# A nanobody against a YopX domain protein from Gemella

Target, the YopX protein domain-containing protein from Gemella: MLPPKIYVKDRKKVYDVECLNFDNKTVGFHDKHGFLYLFNFEEVIFMENTGFKDKNGNNIYEGDIVKCHNKYSEIRKNVMGEYYLGYRGLVEEDLWFTNTISEVVGNIFENDFKF

Starting nanobody, numbered sequentially along the chain: QVQLQESGGGLVQAGGSLRLSCAASGSTSSIGSMGWYRQAPGKEREQVAGIFSSGYTAYADSVKGRFTISRDNDTVYLQMNSLKPEDTAVYYCAAKARLTSEYPKGELYWGQGTQVTVSS

The predicted pose of the binder on its target:
């Protein structure tokens, strides 16, 4: 399983996951000073790693906003588990191979992006 | 269901050219995107070139400017120019079913592969 990102609801920020404990259902990271922060699963929204990389080699996560051919799209997962570029509520393109021409530019949680 | 049949592989001298073809048959109207992957011995399968349902194309950095993907109906082609020994691999055609808002599975289909060998 590839590490996800988390959106921490009370902080309104996205963080890289550094630890994840399924027994007690906690997830966390260290800040720039090395201080550990832990959250219960209810306090966060998980952003799954799609397993795809963008054109710059960056991992693509569910909820990311990507730029592709001068259009901004949200990375979404359908009910069958397929990842796609969403635009104005519609399926724009499958993420398969399209990832190689896409660039991650933000995410739906930290960016007030209208499209 | 979709079946994919590759052809055009072979042995070629460095600097030479080959043209791979991949004919799709079966339920081909469901195909959204098509592309080529390759796998050299001891390496993971890697993306080479893709052509999307929108008509846009994408290429791995290692083949940009040398390889061209194109599509004519249910057949996809890979024109490979200025071939290098490092292009030696089994080349696989791939096709992915188009996703719609009504939840189709994006079924991924593979060909059997065709060997490309580039001698120095």
């Amino acid at each position: 399983m590839l590490p996800p990102k988390i959106y921490v609801k009370d902080r309104k920020k996205v963080y890289d996951v550094e630890c994840l404990n399924f027994d007690n259902k906690t997830v966390g990271f260290h800040d720039k000073h090395g201080f550990l922060y832990l959250f219960n699963f209810e306090e966060v929204i998980f952003m799954e790693n799609t397993g795809f990389k963008d054109k710059n080699g960056n991992n693509i996560y569910e909820g990311d906003i990507v730029k592709c051919h001068n259009k901004y799209s949200e990375i979404r997962k359908n009910v069958m588990g397929e990842y796609y570029l969403g635009y104005r509520g519609l399926v724009e393109e499958d993420l398969w191979f399209t990832n190689t021409i896409s660039e991650v530019v933000g995410n739906i949680f930290e960016n007030d992006f209208k499209f | 269901q979709v079946q994919l049949q590759e052809s055009g592989g072979g042995l070629v001298q460095a600097g030479g050219s080959l043209r791979l073809s991949c004919a799709a048959s079966g339920s081909t109207s469901s195909i959204g995107s098509m592309g080529w992957y390759r796998q050299a011995p001891g390496k993971e399968r890697e993306q080479v070139a893709g052509i999307f349902s929108s008509g846009y194309t994408a290429y791995a950095d290692s083949v940009k400017g040398r390889f061209t993907i194109s599509r004519d109906n249910d057949t996809v082609y890979l024109q490979m120019n200025s071939l290098k020994p490092e292009d030696t691999a089994v080349y696989y055609c791939a096709a992915k079913a188009r996703l719609t808002s009504e939840y189709p599975k994006g079924e991924l289909y593979w060909g059997q592969g065709t060997q490309v060998t580039v001698s120095s």

All structures and effects on binding described here are computed predictions, not measurements.

## Ser101 in CDR3 and position 33 in CDR1

The first trial changes the starting design, our initial template, by S101A. Binder Ser101 has no persistent contact with the target. Modelled in complex, the variant seems no different as a binder. Alanine finds no partner either, so the hydroxyl appears dispensable, and the template stays as it is.

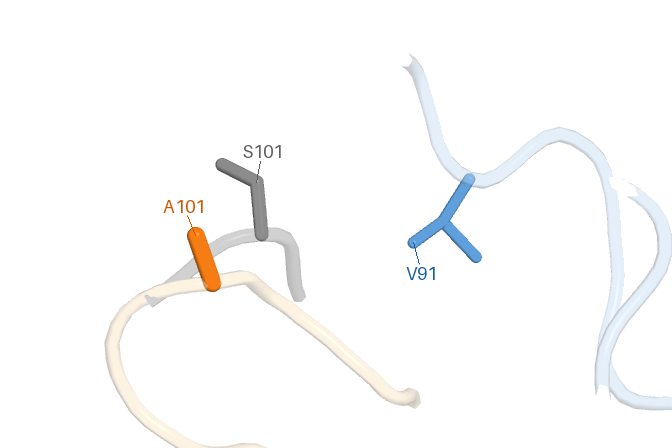
S101A near target Val91, with the old side chain gray, the new one orange and the target blue. Here and below, any dashes link polar atoms that lie close in one sampled model; the text counts only contacts that most of the models share.

S33I replaces a CDR1 serine that lies against target Trp96. In the model, this change seems favorable to binding. Isoleucine reaches both Trp96 and its neighbor Phe97, while binder Gln47 gains a hydrogen bond to target Asn99 and binder Ser54 loses one to target Glu93. A branched hydrocarbon probably suits these aromatic rings better than a small hydroxyl does. Ile33 enters the template.

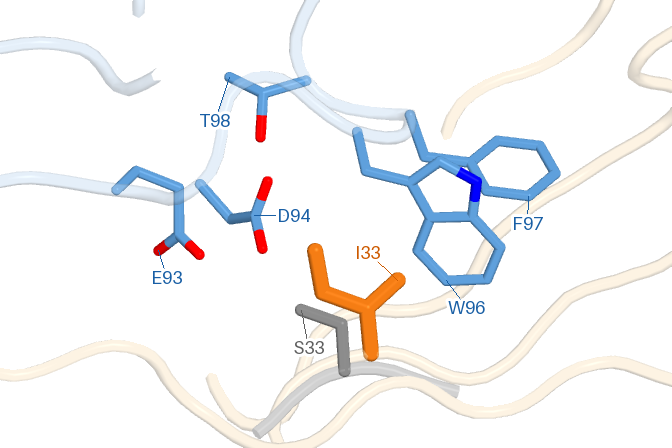
S33I beside target Trp96 and Phe97.

Consider I33H, which replaces that contact with both rings. Predicted affinity falls relative to the template. Histidine keeps Trp96 and hydrogen-bonds to target Glu93, but loses Phe97, and the Gln47 bond to Asn99 goes too. The new polar contact apparently cannot repay the lost packing, so Ile33 stays.

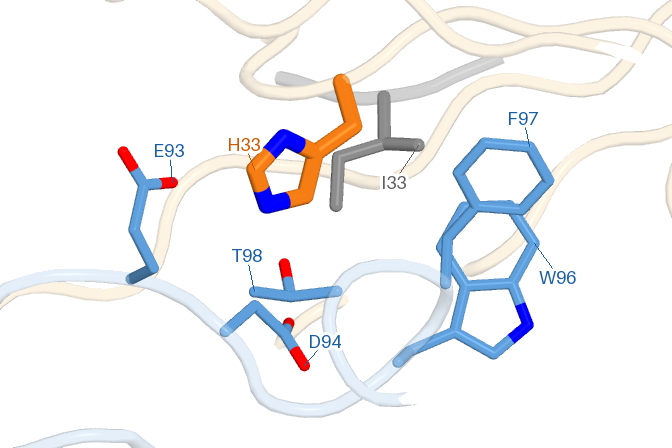
I33H among target Glu93, Trp96 and Phe97.

The next trial pairs I33D with Y56D, replacing the same isoleucine and a CDR2 tyrosine that rests on target His69. This nanobody is predicted to bind far more weakly and is set aside. The model cannot place it reliably, so there are no new contacts to read. Carboxylates are plausibly unwelcome near aromatic rings and the target's acidic Glu93 and Asp94, but either change could be responsible.

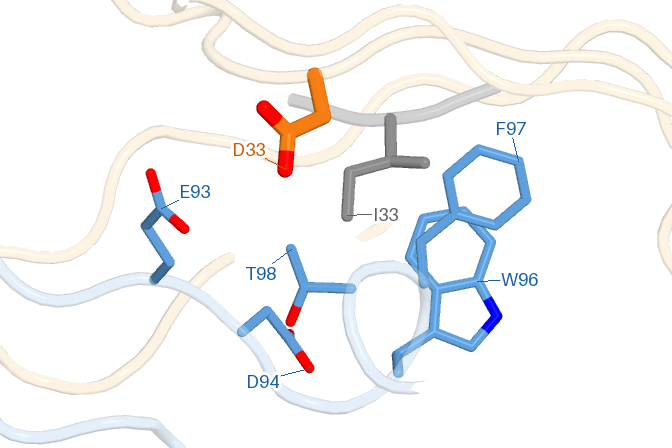
I33D with target Glu93, Asp94, Trp96 and Phe97.

## The CDR3 loop and the edge of CDR2

P104V alters a CDR3 proline that touches target Asn78, Val79 and Met80 and hydrogen-bonds to Asn78 through its backbone. The prediction is that it favors complex formation. Valine keeps only the backbone bond, but nearby Glu102 of the binder gains a salt bridge to target Arg76, contact with Asn78 and a main-chain hydrogen bond with Val79. Removing the proline ring may let the loop settle more closely along the target. Val104 joins the template.

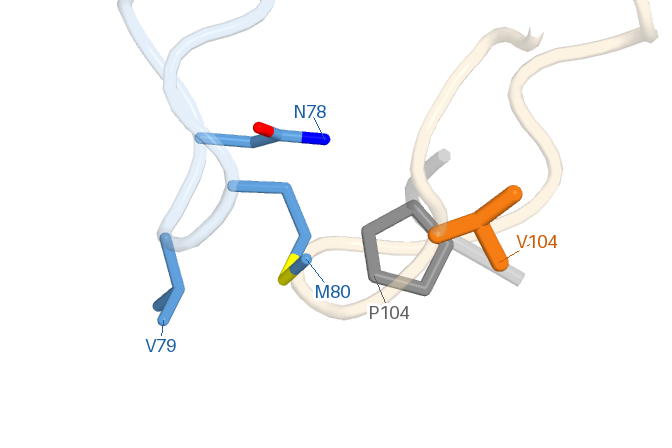
P104V alongside target Asn78, Val79 and Met80.

Y59L and A97V come together, at binder residues that only graze target Thr100 and Asp94, respectively. The modelled variant seems to bind much as the template does. Leu59 still brushes Thr100, Val97 has no lasting contact, and Ile33 picks up Asp94. Both sites look peripheral, and neither change is kept.

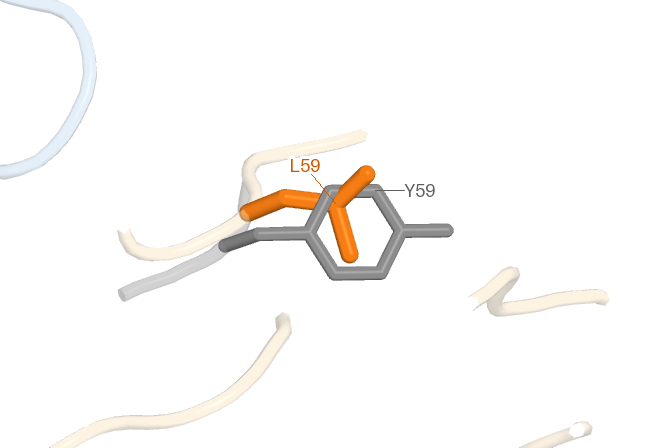
Y59L, with no target residue near enough to be drawn.

E102V removes the glutamate that bridges to target Arg76, hydrogen-bonds to Tyr84, touches Asn78 and pairs with the Val79 backbone. It appears inconsequential for predicted binding. Valine loses the salt bridge but keeps the main-chain pairing, leans on Tyr84 and makes a backbone hydrogen bond to Asn78. This suggests that the loop's path matters more here than its charge. The template retains Glu102.

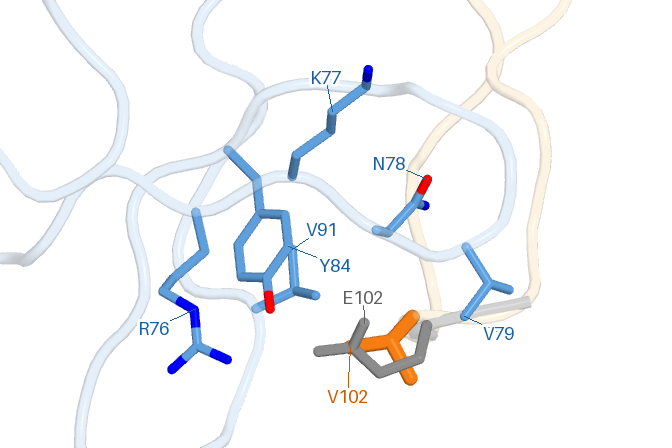
E102V near target Arg76, Asn78, Val79 and Tyr84.

## Around target Trp96

Now take I33Y, again replacing the isoleucine that spans target Trp96 and Phe97. Computed affinity drops sharply. Tyrosine touches only Phe97, and binder Ala94 also loses Trp96, while Gln47 and Phe52 lose their contacts with target Asn99 and Glu93. The ring is probably too bulky for the site. Isoleucine stays, having outdone serine, histidine and tyrosine in the predictions.

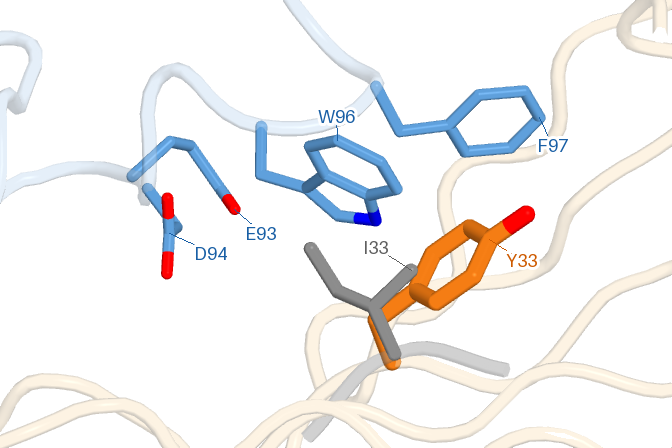
I33Y beside target Trp96 and Phe97.

A94I enlarges a small binder residue at the base of CDR3 that touches target Trp96. This design is expected to bind more weakly than the template. Ile94 still meets Trp96, but Ile33 trades target Phe97 for Asp94, and the Gln47 bond to Asn99 disappears. The extra bulk seems to shift the surrounding packing, so alanine is retained.

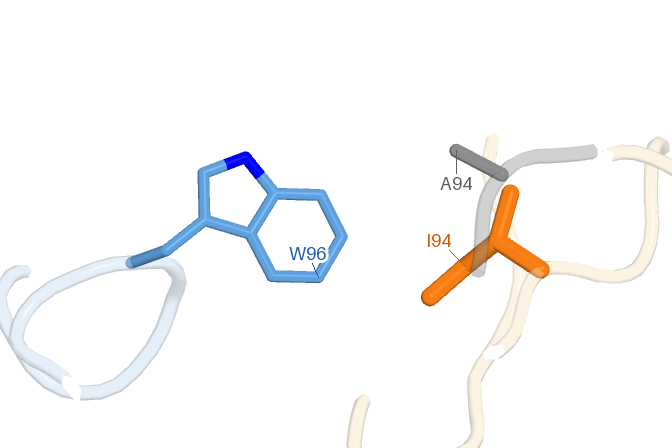
A94I next to target Trp96.

L108N changes another CDR3 residue in contact with target Trp96. The model has it strongly disfavoring complex formation. Asparagine makes no stable contact, and although similar in size to leucine, its polar amide is presumably a poor cover for an indole ring. Leu108 stays.

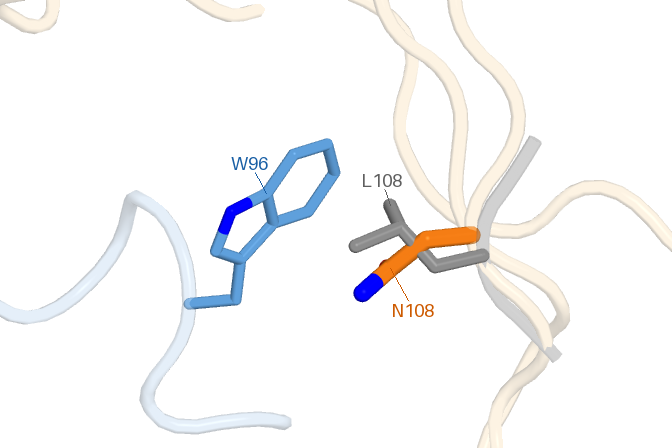
L108N next to target Trp96.

## CDR2, CDR3 and the target's acidic residues

G106R puts a side chain on a CDR3 glycine whose backbone hydrogen-bonds to target Glu82. In the modelled complex, the variant looks a much weaker binder, and no dependable arrangement emerges. An arginine near Glu82 and Asp94 offers complementary charge, but the loop may need glycine's small size or backbone freedom. The change is dropped.

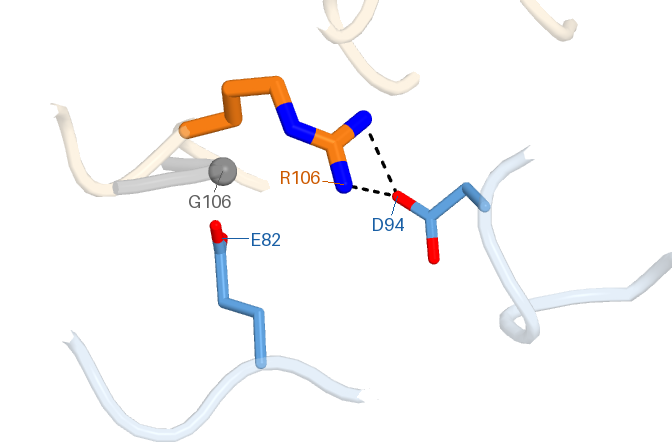
G106R near target Glu82 and Asp94.

F52H and A58R are tried together in CDR2. Phe52 lies against target Glu93, Phe97 and Thr98, while Ala58 only skims Phe97, Thr100 and Ile101. The pair is predicted to be very unfavorable to binding. His52 hydrogen-bonds to Glu93 and keeps Phe97, and Arg58 reaches Phe97 and Thr100. However, framework Tyr37 loses its hydrogen bond to Trp96, and both it and Gln47 lose Phe97. Disturbed packing around the aromatic pair is a likely cause, though the changes cannot be separated. Neither is kept.

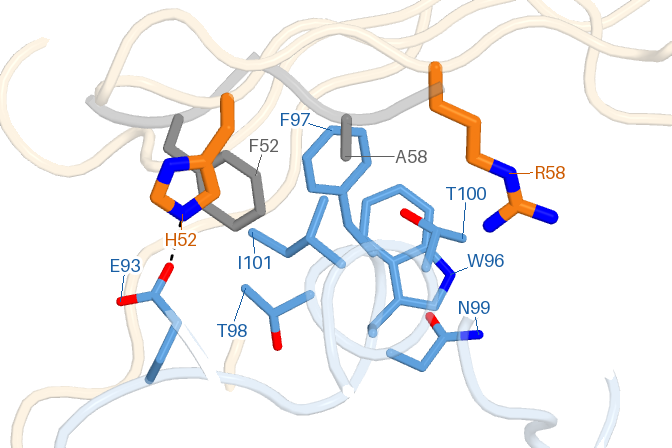
F52H and A58R around target Glu93, Phe97, Thr98 and Thr100.

Consider M34Y with S54R, at binder positions that have no regular target contact in the template. Predicted affinity rises. Tyr34 remains out of contact, whereas Arg54 forms salt bridges with target Glu92 and Glu93 and a hydrogen bond to the Glu92 backbone, despite the like charge of target Lys71 nearby. Binder Tyr56 also gains a hydrogen bond to Glu93 and contact with Ile101. Charge complementarity is the obvious inference, but an indirect contribution from Tyr34 cannot be excluded. Both changes enter the template.

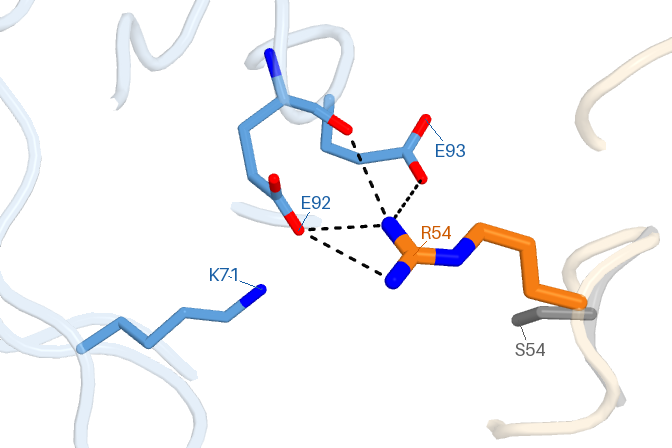
S54R among target Lys71, Glu92 and Glu93.

A94Y returns to the binder alanine beside target Trp96. This nanobody is computed to bind far more weakly. Tyrosine still touches Trp96, but Tyr37 loses its hydrogen bond to that residue, and both Tyr37 and Ile33 lose Phe97. Together with A94I, this suggests there is little spare room here, and Ala94 stays.

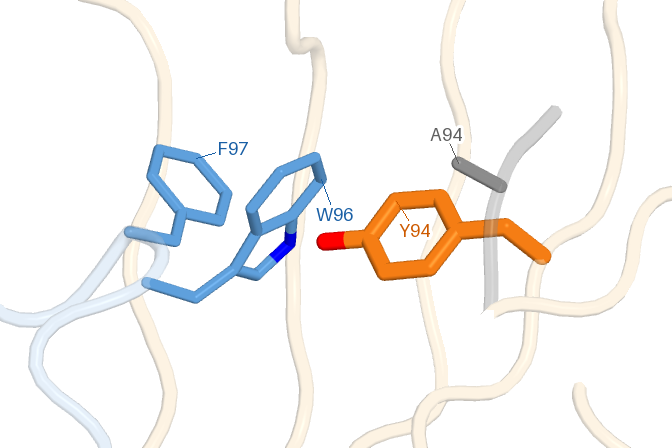
A94Y beside target Trp96 and Phe97.

S101L and K105V alter a CDR3 serine that now brushes target Asn78 and Val91 and a lysine that rests on Met80. Together they are predicted to work strongly against complex formation. Leu101 only grazes Val91 and Val105 keeps Met80, while Glu102 exchanges its main-chain bond with Val79 for one to Asn78. The loop may have slipped, but these modest differences do not explain so large a loss. The template is unchanged.

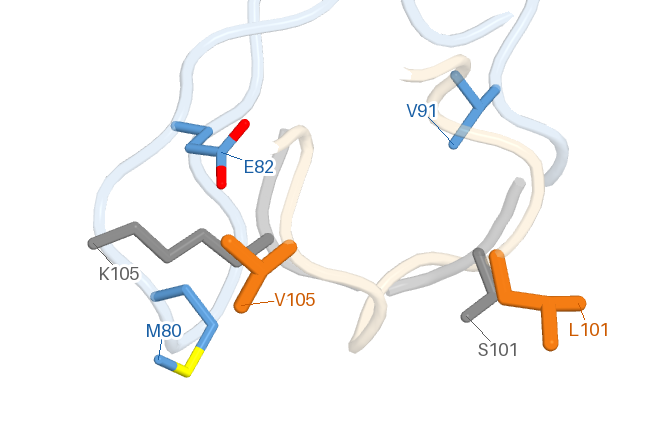
K105V and S101L with target Met80, Glu82 and Val91.

Y56K with S101T changes that same serine and the CDR2 tyrosine that touches target His69 and Ile101 and hydrogen-bonds to Glu93. The modelled variant appears much weaker as a binder. Lys56 keeps only His69, and Thr101 meets target Tyr84. Despite a few gains elsewhere, Ile33 loses Phe97, Gln47 loses Asn99, and the Glu102 bridge to Arg76 breaks. Losing the tyrosine ring may unsettle the interface, though the threonine could contribute. Neither change is adopted.

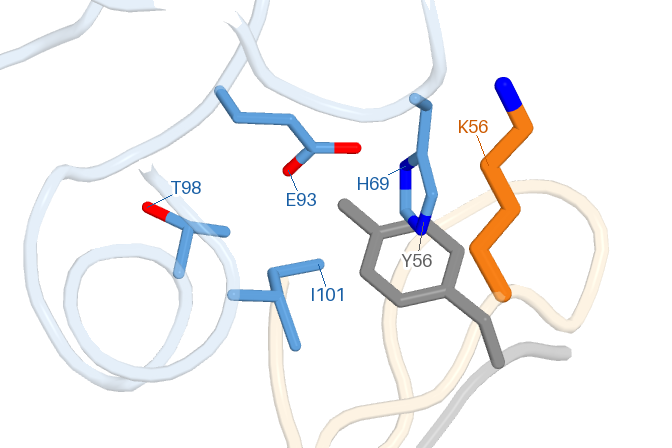
Y56K among target His69, Glu93 and Ile101.

## The whole interface

The best design carries S33I, M34Y, S54R and P104V. It is predicted to bind far better than the start, with moderate confidence in the modelled interface.

Final nanobody: QVQLQESGGGLVQAGGSLRLSCAASGSTSSIGIYGWYRQAPGKEREQVAGIFSRGYTAYADSVKGRFTISRDNDTVYLQMNSLKPEDTAVYYCAAKARLTSEYVKGELYWGQGTQVTVSS

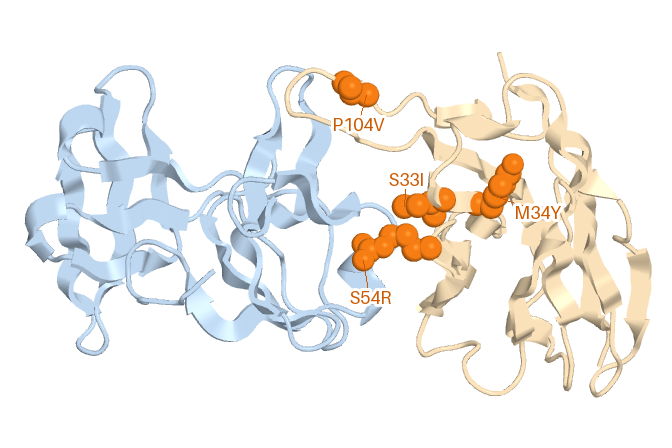
The final complex, with the target pale blue, the binder pale orange and side chains that differ from the start as orange spheres.

The predictions favor a close, largely nonpolar fit around target Trp96 and Phe97: a medium-sized aliphatic residue at binder position 33, a small one at 94 and leucine at 108, supported by Tyr37, Gln47 and Phe52. Beside this core, they favor positive charge facing the target's acids, with Arg54 at Glu92 and Glu93 and the untested Lys96 at Glu82 and Asp94. Tyr56 seems worth keeping, although it was only changed in pairs.

Along target Asn78 to Met80, the model prefers CDR3 backbone hydrogen bonding, with valine over proline at 104 and glycine kept at 106 near Glu82. The charge at 102 appears optional. The changes to avoid, by these predictions, are added bulk at 94, histidine or tyrosine at 33, a polar residue at 108, and any new polar contact made at the expense of packing around Trp96 and Phe97.